# Reading a minibinder interface, edit by edit

The target is a TNT domain-containing protein from Flavobacteriaceae.

Target sequence: MEFDAEKFDWLINESILTFNLGGDLLMHYHNPEAVEDKHDPSWQNQAVYFWYDNEPFERKSLPDEFDNFEKQVFTISQIPEGIKIKSGQAMPWFGKPGGGTKLFFSYLENPITLQEADKLNAICYVEKVPLTIANLGILQDRDNYRFITEKGVSFDGSLPVFEGEKTSLSALYAAGKISILKLK

Starting binder: SEFRKFLKQMKEVYRQWLKDNGYDDPDLSDDDDADAFISFANYEEGPIVQFYRNKYKMSYDDLRELVKSL

All structures and binding outcomes here are computed predictions, not experimental observations.

## The binder's helices and connecting loops

What does F6N+E44Y+R53Y do to the starting design? The candidate ranks far worse and cannot be placed reliably on the target. Before the edits, binder Phe6 rests against target Trp93 and Phe94, binder Glu44 makes backbone hydrogen bonds to target Tyr49 and Lys102, and binder Arg53 pairs with target Asp37 and Asp40 while touching Trp43. Any of the three edits could be responsible.

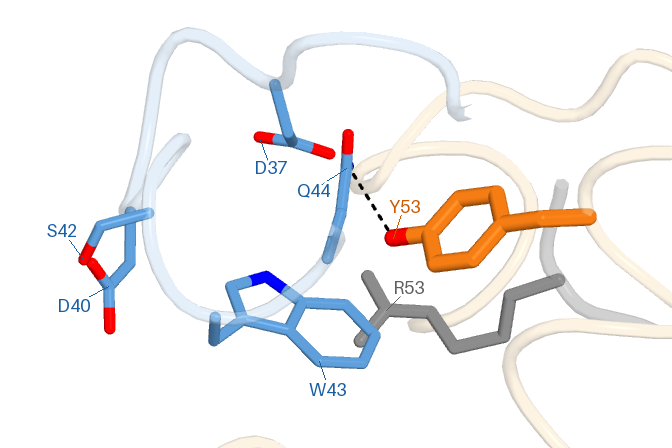
R53Y is shown with the old side chain gray, the new one orange, and target residues including Asp37, Asp40 and Trp43 blue. Each close-up shows one of several predicted models, with close polar atoms joined by dashes; the text counts only contacts that most of the models share.

How does S59N, in a binder loop, fare? It is predicted to be neutral. Neither serine nor asparagine keeps a contact with the target, and the starting design remains the incumbent.

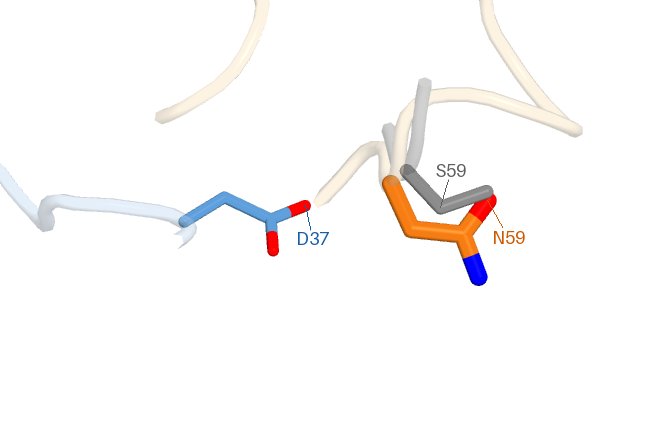
S59N is shown with target Asp37.

What about E45I, in the loop after the binder's second helix? It scores far below the incumbent, with no dependable binding arrangement. Binder Glu45 lies against target Trp93, hydrogen-bonds to it and forms a salt bridge with target Lys102. Isoleucine can make neither polar interaction, and its short, branched side chain probably offers too little in exchange.

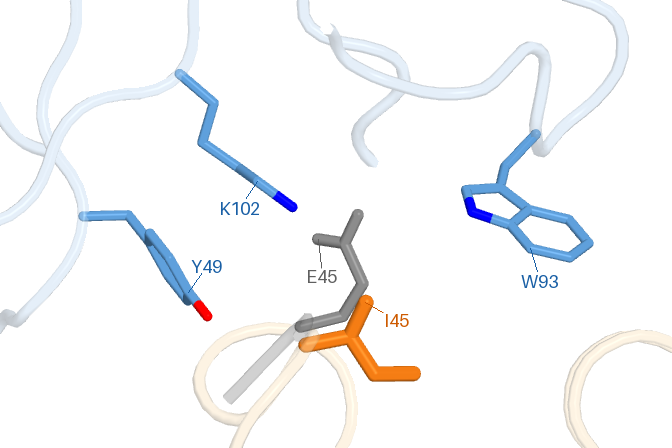
E45I is shown with target Tyr49, Trp93 and Lys102.

And E44D, at the end of that helix? This candidate ranks about level and is not kept. Binder Asp44 makes the same backbone hydrogen bonds to target Tyr49 and Lys102, which may be why side-chain length matters little.

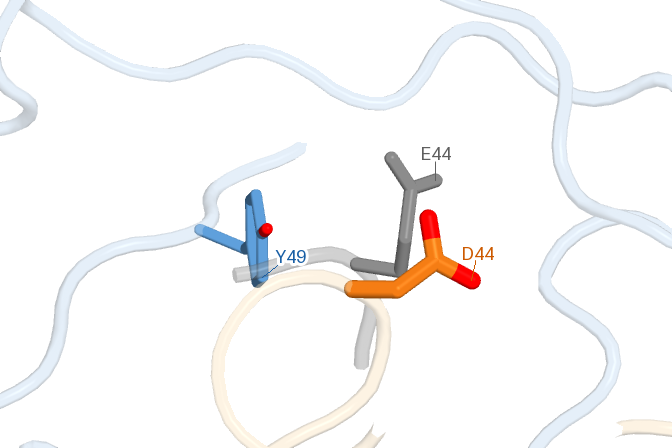
E44D is shown beside target Tyr49.

## The third helix and its approach

What follows from Q50G, in the binder's third helix? It is predicted to be beneficial, and the candidate becomes the incumbent. Binder Gln50 only grazes target Ser42, Asn45 and Gln46, and glycine has no lasting contact. Binder Pro47 also loses its packing against target Phe66. Removing a polar group with no good partner might help, but the contacts do not explain the gain.

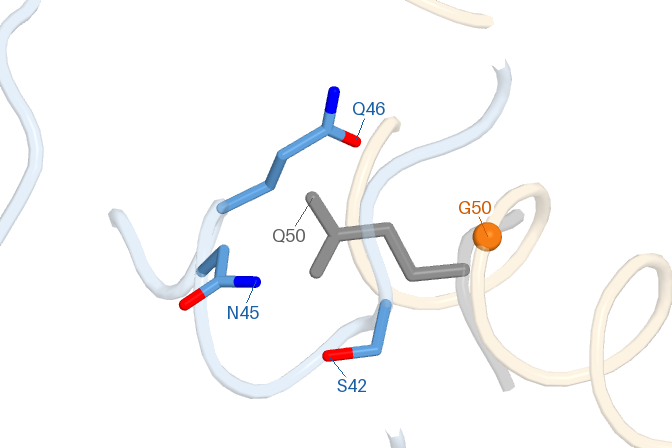
Q50G is shown with target Ser42, Asn45 and Gln46.

How does this new incumbent respond to I48W? The edit is predicted to be strongly deleterious, leaving the binder's placement uncertain. Binder Ile48 nestles against target Leu62, Pro63 and Phe94. Tryptophan is hydrophobic too, but is probably too bulky for this patch.

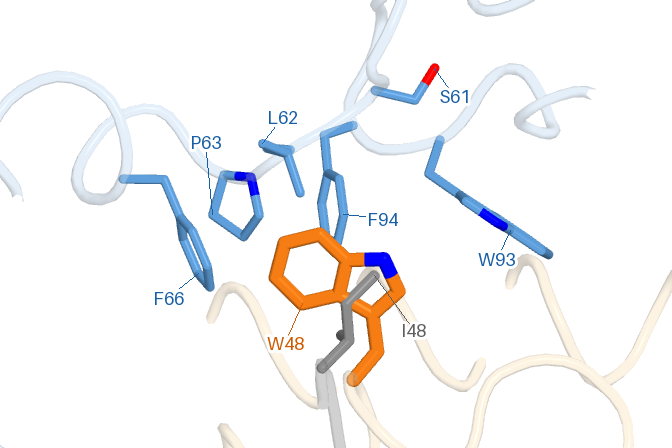
I48W is shown among target residues including Leu62, Pro63 and Phe94.

Where does E45F+G46Q+R53A land? It lands far below the incumbent, with no credible complex. The edits remove the charges that pair binder Glu45 with target Lys102 and binder Arg53 with target Asp40. They also add a side chain at binder Gly46, which has no regular target contact. The three effects cannot be separated.

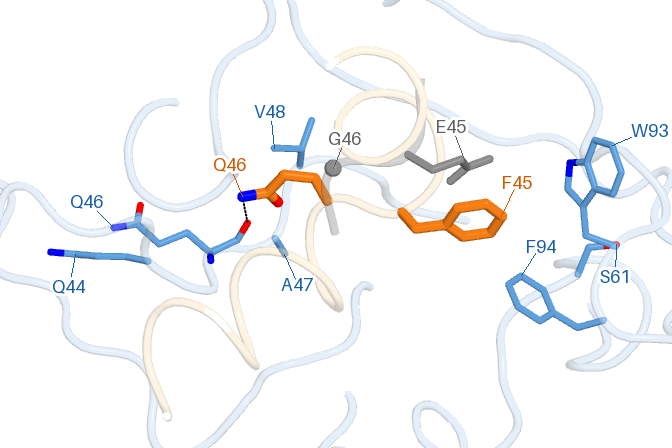
E45F+G46Q is shown with target residues including Gln46, Ala47 and Trp93.

## The aromatic flanks and the first helix

What happens when Y43F removes a hydroxyl from the second helix? The ranking hardly moves, and the incumbent stays. Binder Tyr43 only brushes target Tyr49, whereas Phe43 makes a backbone hydrogen bond to it. Neither this bond nor a new contact between binder Asn54 and target Glu33 brings a clear advantage.

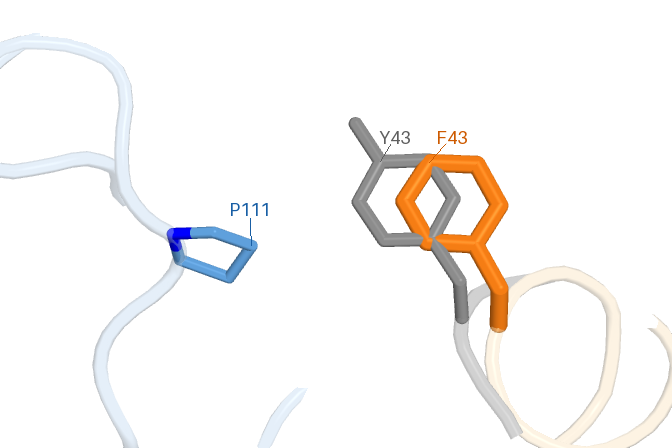
Y43F is shown beside target Pro111.

What does a positive charge in the first helix, from Q16K, do? It is predicted to be neutral and is not carried forward. Neither side chain steadily engages the target, so the charge presumably has no partner there.

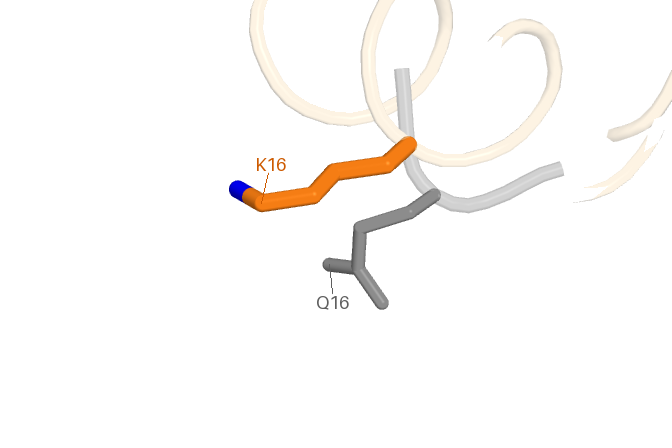
Q16K is shown, with no target residue near enough to draw.

How about Y52F, in the third helix? It scores about the same as the incumbent, which keeps its tyrosine. Either ring sits against target Pro63 and Phe94, suggesting that this nonpolar surface has little use for the hydroxyl.

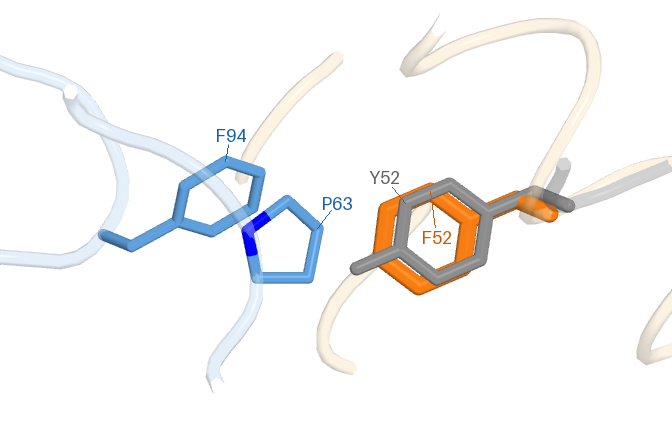
Y52F is shown with target Pro63 and Phe94.

## Around target Tyr49, Trp93 and Lys102

What comes of three aliphatic replacements, F6L+E44I+E45I? The candidate ranks far worse, and its position on the target is unresolved. It gives up the binder Phe6 ring against target Trp93 and Phe94, alters binder Glu44 with its backbone bond to target Tyr49, and removes the acid paired with target Lys102. E45I alone scores far below the starting design, so it may suffice to explain this result.

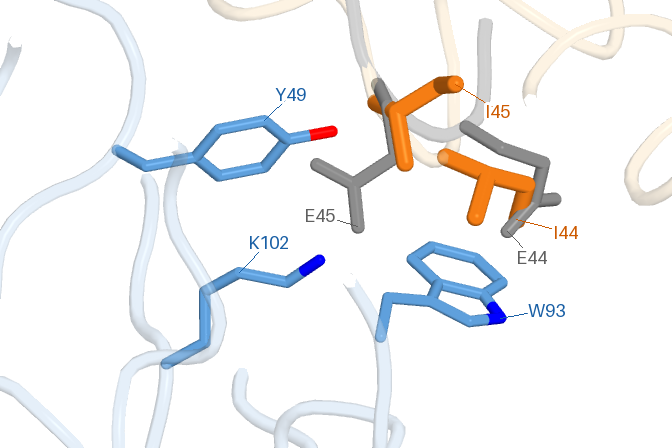
E44I+E45I is shown with target Tyr49, Trp93 and Lys102.

What if E45Q turns that acid into an amide? The edit is predicted to be highly deleterious, and no trustworthy complex emerges. Glutamine has nearly the shape of glutamate and could still hydrogen-bond to target Trp93, but it cannot form the salt bridge with target Lys102. A side chain of this size apparently needs the charge.

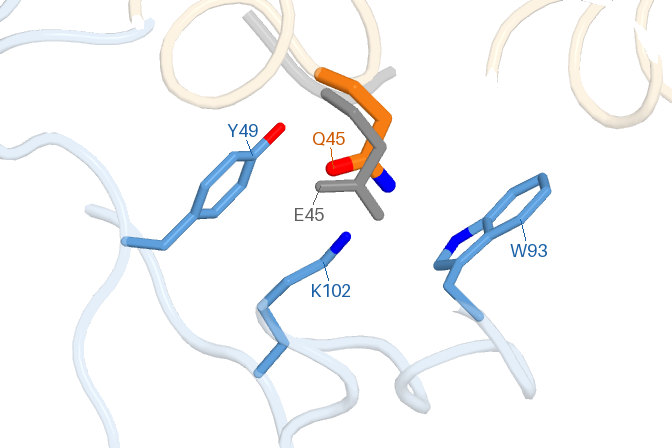
E45Q is shown with target Tyr49, Trp93 and Lys102.

How does E2K+E44D+E45D compare? It ranks alongside the incumbent without replacing it. Binder Asp45 preserves the hydrogen bond and packing with target Trp93 and the salt bridge with Lys102, so a shorter acid seems adequate. Binder Asp44 keeps the backbone bond to target Tyr49 and adds one to Lys102, while binder Lys2 only skims target Phe94, which Glu2 leans against.

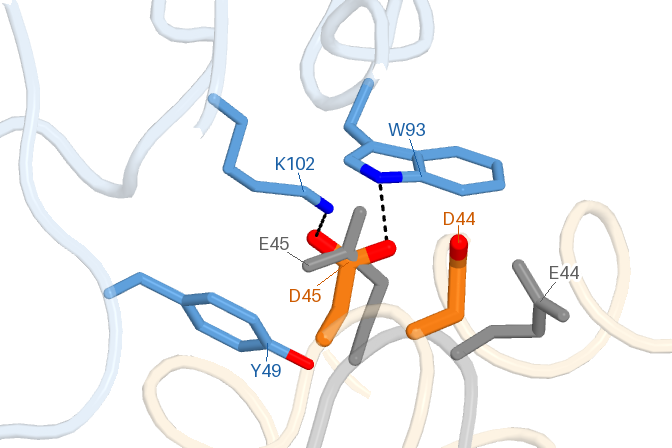
E44D+E45D is shown with target Tyr49, Trp93 and Lys102.

What should we expect from M10Y+E44D+E45W? This candidate scores above the incumbent and takes its place. Binder Trp45 trades the glutamate's polar interactions for packing against target Tyr49, Trp51, Leu62, Trp93 and Lys102, and its broad ring plausibly makes up for the lost charge. Binder Tyr10 touches target Trp93 as methionine does, and binder Asp44 rests on target Tyr49 without the backbone bond.

The binder also shifts. Its Tyr43 gains a hydrogen bond to the backbone of target Pro111, its Pro47 moves from target Tyr49 to Ala47 and Phe66, and its Phe51 leaves target Pro63. No single edit can claim the gain.

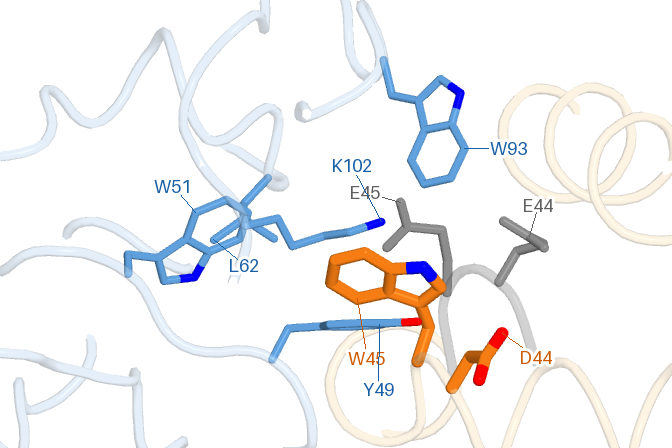
E44D+E45W is shown with target Tyr49, Trp51, Leu62, Trp93 and Lys102.

What does Q9E+W45E+V49I do on this background? The set is predicted to be neutral and is not kept. Binder Glu45 loses most of the tryptophan's packing, but still touches target Tyr49 and restores the salt bridge to Lys102. Binder Glu9, like Gln9, lies against target Trp93, and binder position 49 remains without steady contact. As the binder shifts again, its Tyr43 gains a hydrogen bond to target Glu116, and target Pro63 exchanges binder Ile48 for Phe51. Acid and tryptophan may be comparable solutions, although the accompanying edits blur the comparison.

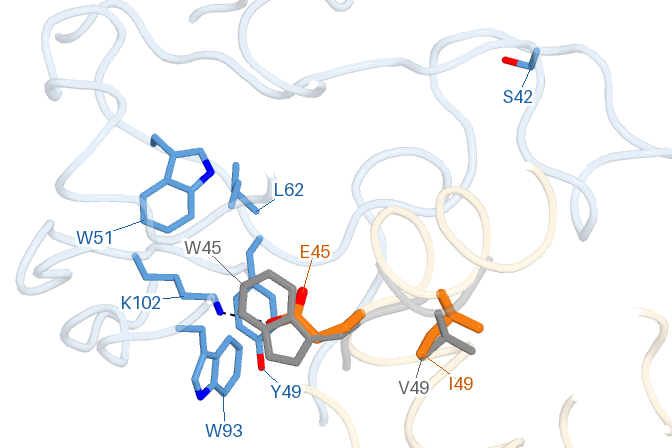
W45E+V49I is shown with target residues including Tyr49, Trp93 and Lys102.

## The interface as a whole

The best design carries M10Y+E44D+E45W+Q50G. It ranks far better than the start, and its interface is predicted with confidence.

Final binder: SEFRKFLKQYKEVYRQWLKDNGYDDPDLSDDDDADAFISFANYDWGPIVGFYRNKYKMSYDDLRELVKSL

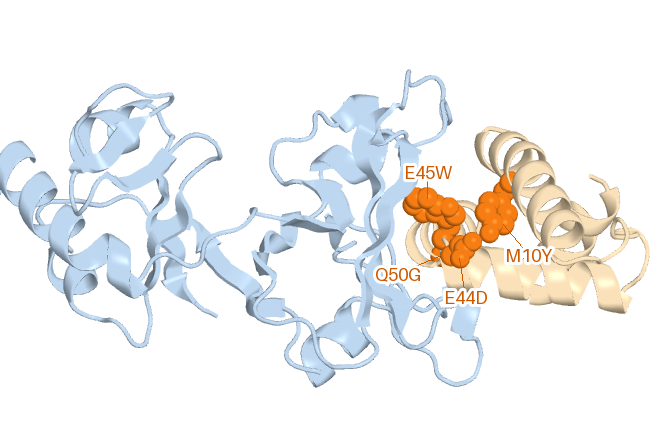
The final complex shows the target in pale blue and the binder in pale orange, with side chains that differ from the start as orange spheres.

What, then, does this target want? At binder position 45, the predictions favor either an acid that reaches target Lys102 or, together with Tyr10 and Asp44, a tryptophan spread across the neighboring aromatics. They favor isoleucine over tryptophan at binder position 48, against target Leu62, Pro63 and Phe94, and glycine over glutamine at 50. Tyrosine and phenylalanine serve about equally at binder positions 43 and 52, though that comparison precedes the shift in placement.

The modelled interface also uses binder Phe6 and Tyr10 against target Trp93, binder Phe51 against target Phe66 and Phe69, and salt bridges from binder Arg53 and Lys55 to target Asp40 and Glu65, respectively. None of these is tested alone. The predictions argue against isoleucine or glutamine at binder position 45 and extra bulk at 48, and they suggest caution in replacing the binder's Phe6 or Arg53.